# Editing an antibody Fv against a phage protein

Target, a phage protein: MAYSYEVVRPFVDAEDNKPYEVGDIYPTDITDERITQLLHADNRYNKQYIKLVVDSKNTKAELIEIAHKHGIEVSENDTKADILDTLEG

Starting Fv, numbered sequentially along each chain: VH: EVQLQQSGAEIVRSGASVKLSCAASGFTSTNILAHWVKQRPEQGLEWIGWISIGNGVTAYAPKFQGKATMTADTSSNTAYLQLSRLTSEDTAVYFCNGVVVDESDNLLDYWGQGTTLTVSS VL: DVLMTQTPLSLPVSLGDQASISCRSSQSYQNSKAEIDLEWYLQKPGQSPKLLIYKNSDRASGVPDRFSGSGSGTDFTLKISRVEAEDLGVYYCFQVQDVYLTFGGGTKLEIK

The predicted pose of the binder on its target:
Amino acid sequence: MAYSYEVVRPFVDAEDNKPYEVGDIYPTDITDERITQLLHADNRYNKQYIKLVVDSKNTKAELIEIAHKHGIEVSENDTKADILDTLEG
Amino acid sequence: EVQLQQSGAEIVRSGASVKLSCAASGFTSTNILAHWVKQRPEQGLEWIGWISIGNGVTAYAPKFQGKATMTADTSSNTAYLQLSRLTSEDTAVYFCNGVVVDESDNLLDYWGQGTTLTVSS
Amino acid sequence: DVLMTQTPLSLPVSLGDQASISCRSSQSYQNSKAEIDLEWYLQKPGQSPKLLIYKNSDRASGVPDRFSGSGSGTDFTLKISRVEAEDLGVYYCFQVQDVYLTFGGGTKLEIK
């Protein structure tokens, strides 16, 4: 199961005080709460700071597991290509 | 009309716990972030944290971790602030603040009337 | 933790004066392209705070254009071009750093 986070909006991370710029790789060992705060825009200004990056080297089962971890709805009936579009979108 | 209605004033003994409430009405979305703000008598504002009423996700100011516990009830659109091991330093007015970004990216803020907490020894 | 330092603590003015309130952040934005997420609030006596400025310079709905915010790096300023009686109260800056927020200590705007 392989995924990464890419920064899409510059910010200074409140947890490590490190500045992040667009295109930087953000650490993956973060809490589900932190994922919701940064990926899902569940913060004061509804800003998305990071995006999920996945590719087709994951199996369909792995993509579904990645979706579940990130609170993204997908169906076992979706194609692998559809799931990839959903995770990037 | 958007409103935040806070629970009434409390007088509580030192060492006890208290649970304050903030009921939201008139909001069109369940993704409201409810912020809690403390103001001691004749002192400034302190941010405690926020909670997403829709999914319960929180962020706490470090000073309030272990002191404050925020919860929410999605069905009643109500945020709660529990304060534990109360001391005289917890005597304050506690505000709730609801923040919404509208479709034009305007930041809309709404404030409850504040709840006065008095901690007696 | 970000520390926000406001100056002055008290600002006596005459009606019609220009007023300027400063806020300094312990977190520098000088080494980052991050957007400035600084807010200004007014709290009138006996009332809840009210948002004036967000994102450093954007006026909230209904806020007169005599209020303006500016600044960069660690130094931010709220200006009131002509103070009116309804502007009296305590002003707070409020820095948003991703999901964490910090108030400044406040500046009391009062009539001489």

All structures and binding effects here were predicted rather than measured, so experiments might show something different.

## Mutant 1

The binder with heavy-chain Leu107→Gln and light-chain Asp37→Ser and Tyr100→Leu was predicted to be a far weaker hit than the running best, the starting design. Heavy-chain Leu107 and light-chain Asp37 had rested against target Tyr45, the aspartate also forming a salt bridge with target Lys47. Light-chain Tyr100 had covered target Ala14 and hydrogen-bonded to target Glu15. The mutant could not be placed reliably on the target, so its contacts were unknown.

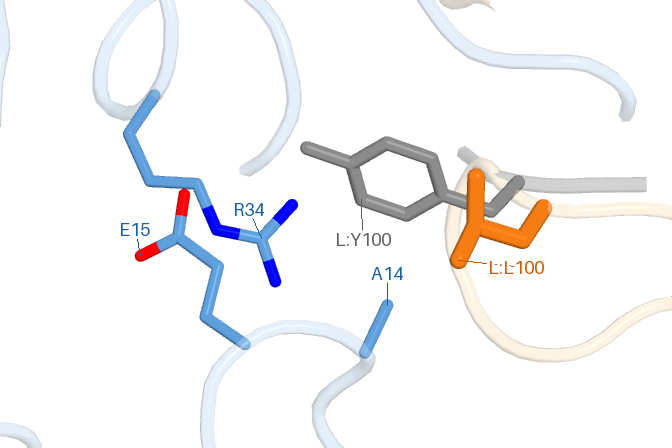
Light-chain Tyr100→Leu near target Ala14, Glu15 and Arg34, with the old side chain gray, the new one orange and target residues blue. Here and below, any dashes link polar atoms that lie close in one sampled model; only those that persist from model to model count as bonds in the text.

## Mutant 2

Under light-chain Glu39→Trp, Lys55→Arg and Tyr100→Ile, modelled binding was severely impaired. Light-chain Glu39 had formed a salt bridge with target Arg44 and a hydrogen bond with target Tyr45, which light-chain Lys55 only grazed. Tryptophan lacks glutamate's charge, and isoleucine lacks tyrosine's hydroxyl. Either loss could have mattered, but no dependable structure emerged.

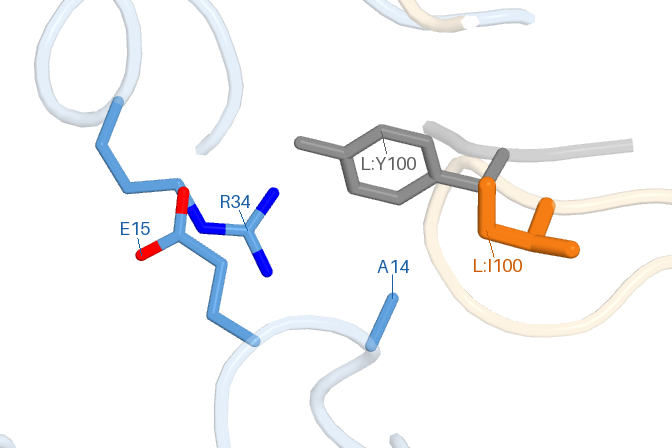
Light-chain Tyr100→Ile near target Ala14, Glu15 and Arg34.

## Mutant 3

Light-chain Tyr54→Leu, Tyr100→Leu and Leu101→Phe left predicted affinity lower. Light-chain Leu100 still met target Ala14 but lost target Glu15, a plausible cost of removing the ring and its hydroxyl. Light-chain position 54 still only brushed target Tyr45, and position 101 still lay against target Arg44. Elsewhere, contacts with target Pro10 and Val12 thinned, and target Lys47 switched partners from light-chain Asp37 to heavy-chain Asp105.

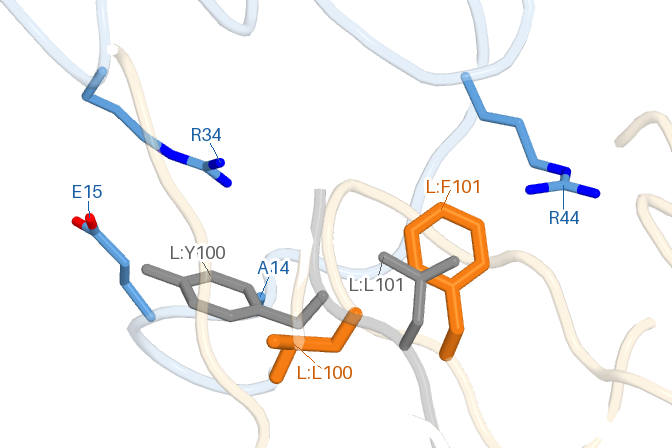
Light-chain Tyr100→Leu and Leu101→Phe with target Ala14, Glu15, Arg34 and Arg44.

## Mutant 4

Our calculations indicated that heavy-chain Leu33→Trp with light-chain Phe94→Arg and Val99→Phe disfavored complex formation. In CDR-L3, Phe99 reached beyond target Gln37 to Leu38, Asn43, Tyr45 and Tyr49. However, light-chain Arg94 put a positive charge beside target Arg44, which also lost its packing with heavy-chain position 33 and its hydrogen bond with heavy-chain His35. Disturbing this arginine's surroundings probably outweighed the added packing.

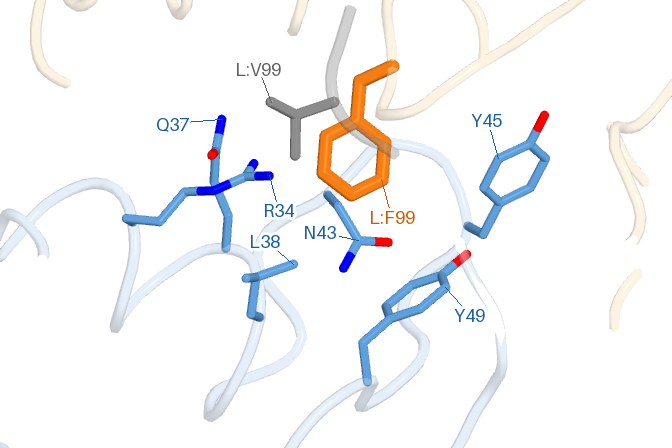
Light-chain Val99→Phe among target Gln37, Leu38, Asn43, Tyr45 and Tyr49.

## Mutant 5

As far as predicted binding went, light-chain Val96→Asp with Gln97→Tyr was detrimental. In CDR-L3, Val96 had sat against target Arg44 and Tyr45, whereas aspartate hardly reached either and formed no salt bridge. Light-chain Tyr97 lay against target Val12 and Ala14 but lacked glutamine's hydrogen bond to the Val12 backbone. Light-chain Tyr100 also lost its bond to target Glu15, so lost packing and lost hydrogen bonds may both have contributed.

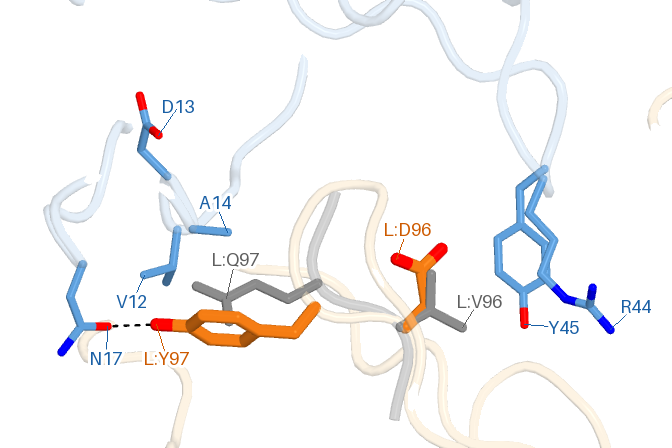
Light-chain Gln97→Tyr and Val96→Asp with target Val12, Ala14, Arg44 and Tyr45.

## Mutant 6

The binder with heavy-chain Val57→Pro and light-chain Glu39→Val and Val96→Thr was computed to be a much weaker hit than the running best. In CDR-H2, Val57 had touched target Glu33 and Thr36, and proline could have strained that loop. The light-chain edits removed a negative charge and made a hydrophobic side chain more polar, both beside target Arg44 and Tyr45. Without a trustworthy complex, these explanations remained conjecture.

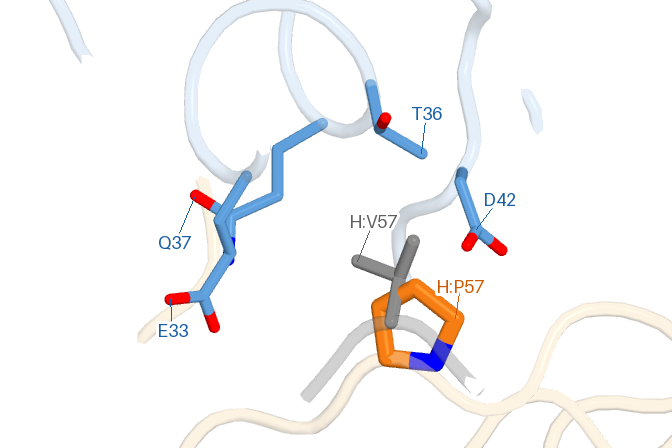
Heavy-chain Val57→Pro near target Glu33, Thr36, Gln37 and Asp42.

## Mutant 7

With heavy-chain Asn97→Asp and Leu107→Trp, predicted binding was impaired. In CDR-H3, Asp97 turned a marginal contact with target Arg44 into a salt bridge, and Trp107 stayed against target Tyr45. Yet heavy-chain Val99 and Val101 lost their packing against those two residues, respectively, and light-chain Gln27 left target Val12. The bulky indole may have displaced its neighbors, costing more than the salt bridge supplied.

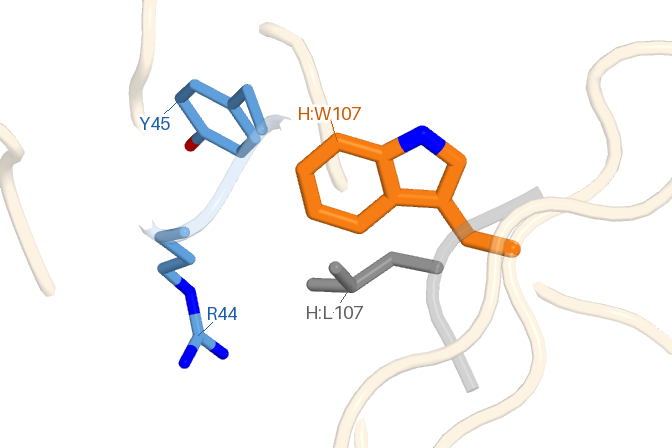
Heavy-chain Leu107→Trp beside target Arg44 and Tyr45.

## Mutant 8

Heavy-chain Thr58→Gly and Val101→Thr seemed to leave computed affinity about where it was, and the running best was kept. Heavy-chain Thr58 had hydrogen-bonded to target Glu33 and Gln37, whereas glycine only skimmed Glu33. Heavy-chain position 101 exchanged packing against target Tyr45 for a faint contact with target Asn46. The contacts did not explain why these losses cost so little.

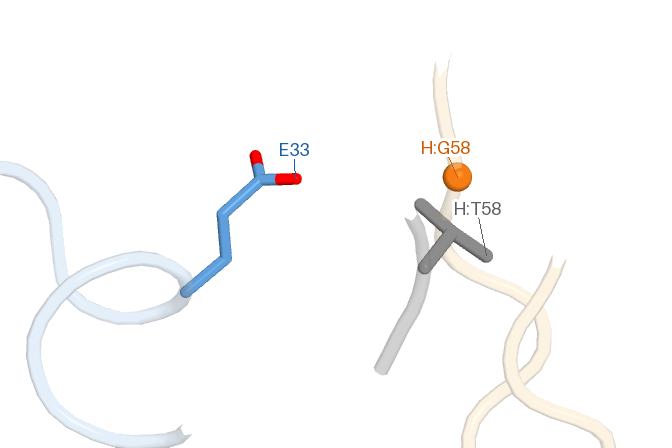
Heavy-chain Thr58→Gly beside target Glu33.

## Mutant 9

By our calculations, heavy-chain Leu33→Ile and Val101→Asn with light-chain Tyr100→Ala disfavored complex formation. In CDR-H1, Ile33 touched target Asp42 instead of Asn43 and Arg44. Heavy-chain Asn101 scarcely reached target Tyr45, and light-chain Ala100 kept only a trace of contact with target Ala14. Light-chain Asp37 also switched its salt bridge from target Lys47 to Arg9. Poorer packing at several sites was a likely cause.

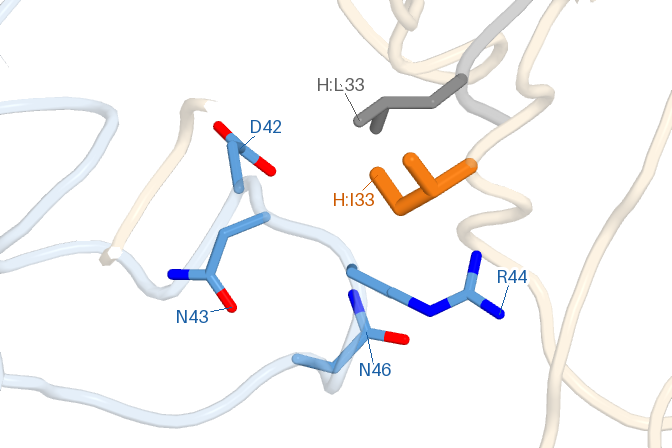
Heavy-chain Leu33→Ile near target Asp42, Asn43, Arg44 and Asn46.

## Mutant 10

For modelled binding, light-chain Gln27→Asn, Tyr54→Leu and Val96→Lys were strongly detrimental. In CDR-L1, Gln27 had leaned on target Val12, while light-chain Tyr54, in the framework, was peripheral. Lysine at light-chain position 96 would bring positive charge to where valine had met target Arg44 and Tyr45. Repulsion was therefore a reasonable guess, though the complex was too uncertain to confirm it.

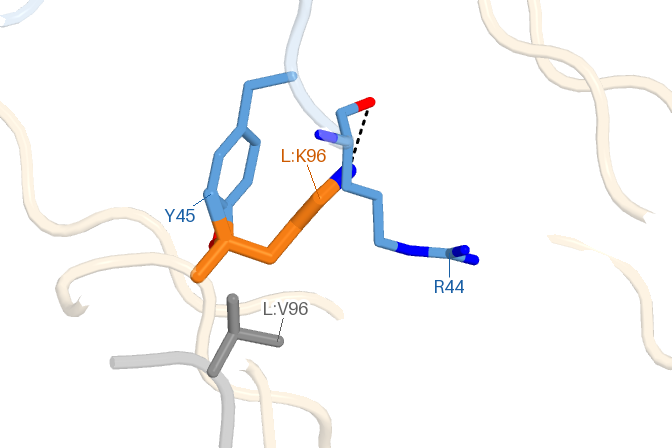
Light-chain Val96→Lys beside target Arg44 and Tyr45.

## Mutant 11

The binder with heavy-chain Asn55→Ser and Val101→Leu was predicted to be a stronger hit than the running best. In CDR-H2, the smaller Ser55 preserved the hydrogen bond to target Asp42. In CDR-H3, Leu101 kept target Tyr45 and extended to target Asn46. Leucine's longer hydrophobic reach may have helped, although the edits were not tested separately. Both were carried forward.

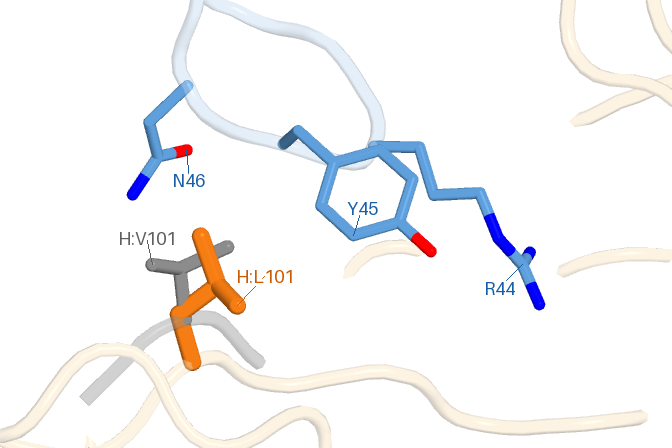
Heavy-chain Val101→Leu near target Arg44, Tyr45 and Asn46.

## Mutant 12

Under heavy-chain Leu33→Tyr and Ser55→Asp, computed binding was greatly impaired relative to the new running best. Heavy-chain Tyr33 gained hydrogen bonds to target Asp42, Asn46 and the Asn43 backbone, but gave up target Arg44. Heavy-chain Asp55 faced target Asp42 with a like charge where serine had donated a hydrogen bond, and heavy-chain Ser52 lost its bond to that residue too. Repulsion and lost arginine packing plausibly overwhelmed the new bonds.

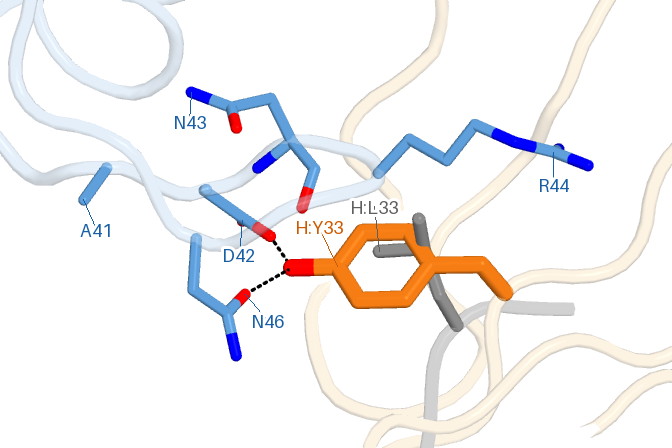
Heavy-chain Leu33→Tyr among target Asp42, Asn43, Arg44 and Asn46.

## Mutant 13

Light-chain Asp37→Ser and Val96→Leu left predicted affinity higher, and both joined the running best. In CDR-L1, Ser37 surrendered the salt bridge to target Lys47 and most contact with target Tyr45. Light-chain Leu96 met target Tyr45 but no longer Arg44, and light-chain Tyr54 now settled against that tyrosine too. Better hydrophobic enclosure may have compensated for the salt bridge. Asp37→Ser had also appeared in mutant 1, a reminder that a combined result cannot be assigned to each edit.

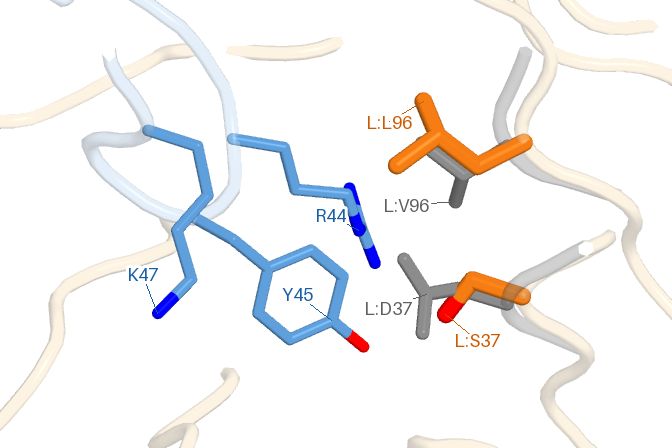
Light-chain Val96→Leu and Asp37→Ser with target Arg44, Tyr45 and Lys47.

## Mutant 14

Our calculations indicated that heavy-chain Thr58→His and Asp105→Lys with light-chain Leu101→Glu favored complex formation. In CDR-L3, Glu101 replaced simple packing against target Arg44 with a salt bridge, and light-chain Phe94 and Leu96 closed around the same arginine. Light-chain Gln97 gained a hydrogen bond to target Asn17.

Heavy-chain His58 kept the backbone hydrogen bond with target Gln37 but lost the bonds to target Glu33, while heavy-chain position 105 had no consistent contact before or after. The new charge pair was the likeliest explanation, and all three edits were carried forward.

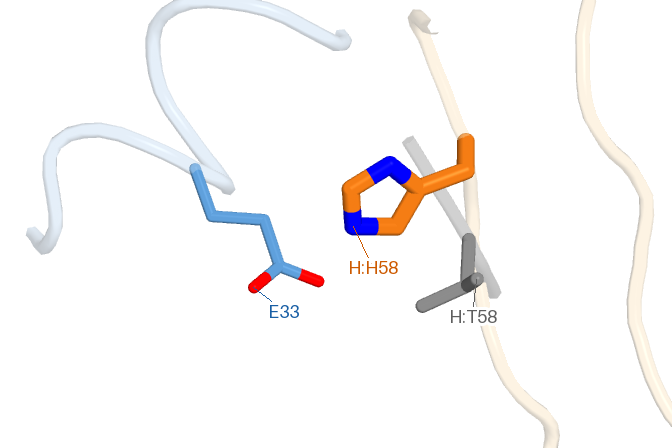
Heavy-chain Thr58→His beside target Glu33.

## Mutant 15

As far as predicted binding went, the reversions heavy-chain His58→Thr and light-chain Glu101→Leu were detrimental. Threonine recovered a hydrogen bond to target Glu33, but target Arg44 lost the new salt bridge and its packing with light-chain Phe94 and Leu96. Heavy-chain Asn31 also lost a hydrogen bond to target Asp42. Because heavy-chain Lys105 remained, it could not alone account for the previous gain, though the two reverted positions were still not separated.

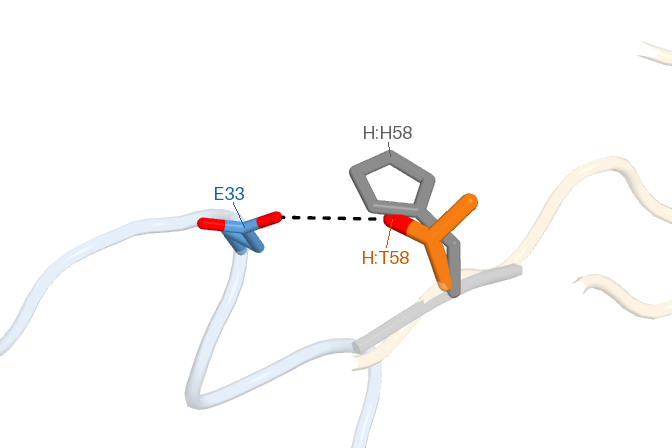
Heavy-chain His58→Thr beside target Glu33.

## Mutant 16

The binder with heavy-chain Asn31→Thr and light-chain Asp98→Thr was modelled as a far weaker hit than the running best. In CDR-H1, Asn31 had hydrogen-bonded to target Asp42. In CDR-L3, Asp98 had nestled among target Phe11, Ala14, Leu38 and Tyr49, with backbone-mediated hydrogen bonds and a salt bridge to target Arg34. Threonine would ease repulsion from target Asp13 but sacrifice that bridge, perhaps a poor trade. No reliable complex was obtained to test this.

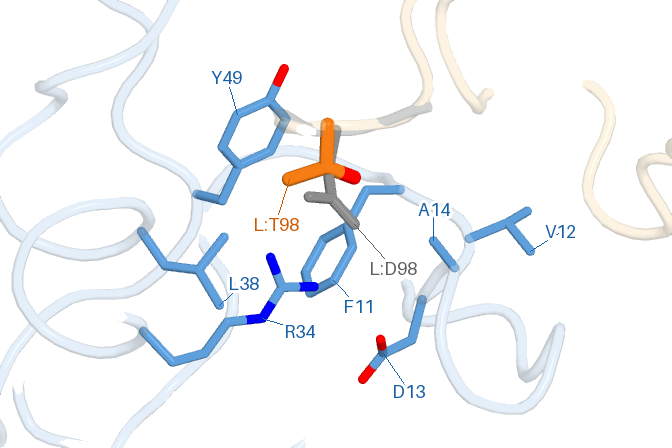
Light-chain Asp98→Thr among target Phe11, Asp13, Ala14, Arg34, Leu38 and Tyr49.

## The overall best and what the target wants

Mutant 14 was the overall best, with predicted binding far better than the start. It carried heavy-chain Asn55→Ser, Thr58→His, Val101→Leu and Asp105→Lys, and light-chain Asp37→Ser, Val96→Leu and Leu101→Glu.

Final design: VH: EVQLQQSGAEIVRSGASVKLSCAASGFTSTNILAHWVKQRPEQGLEWIGWISIGSGVHAYAPKFQGKATMTADTSSNTAYLQLSRLTSEDTAVYFCNGVVLDESKNLLDYWGQGTTLTVSS VL: DVLMTQTPLSLPVSLGDQASISCRSSQSYQNSKAEISLEWYLQKPGQSPKLLIYKNSDRASGVPDRFSGSGSGTDFTLKISRVEAEDLGVYYCFQLQDVYETFGGGTKLEIK

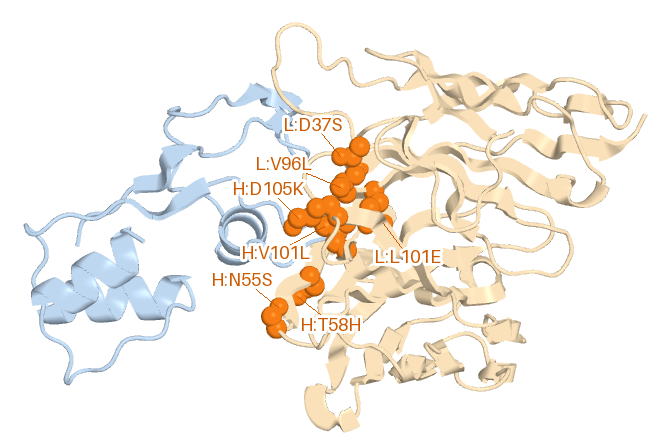
The whole final complex, with the target pale blue, the binder pale orange and side chains that differ from the start as orange spheres.

Every mutant combined edits, so preferences at single positions remained inferences. The predictions favored enclosing target Arg44 and Tyr45 with well-placed acids and aliphatic side chains: glutamate at light-chain positions 39 and 101, and leucine at light-chain position 96 and heavy-chain positions 33, 101 and 107. Heavy-chain His35 and light-chain Tyr41 added hydrogen bonds to the arginine.

Around target Asp42, they favored neutral hydrogen-bond donors, namely heavy-chain Asn31, Ser52 and Ser55. They also favored keeping light-chain Gln97 for the target backbone near Val12, light-chain Asp98 for target Arg34, and light-chain Tyr100 for target Ala14 and Glu15. The bonds from light-chain position 37 to target Lys47 and from heavy-chain position 58 to target Glu33 appeared dispensable.

The predictions disfavored mutants with positive charge beside target Arg44, negative charge beside target Asp42, polar residues at light-chain position 96, or large aromatics at heavy-chain positions 33 and 107. Even a new salt bridge to target Arg44 was not enough when the surrounding packing was lost.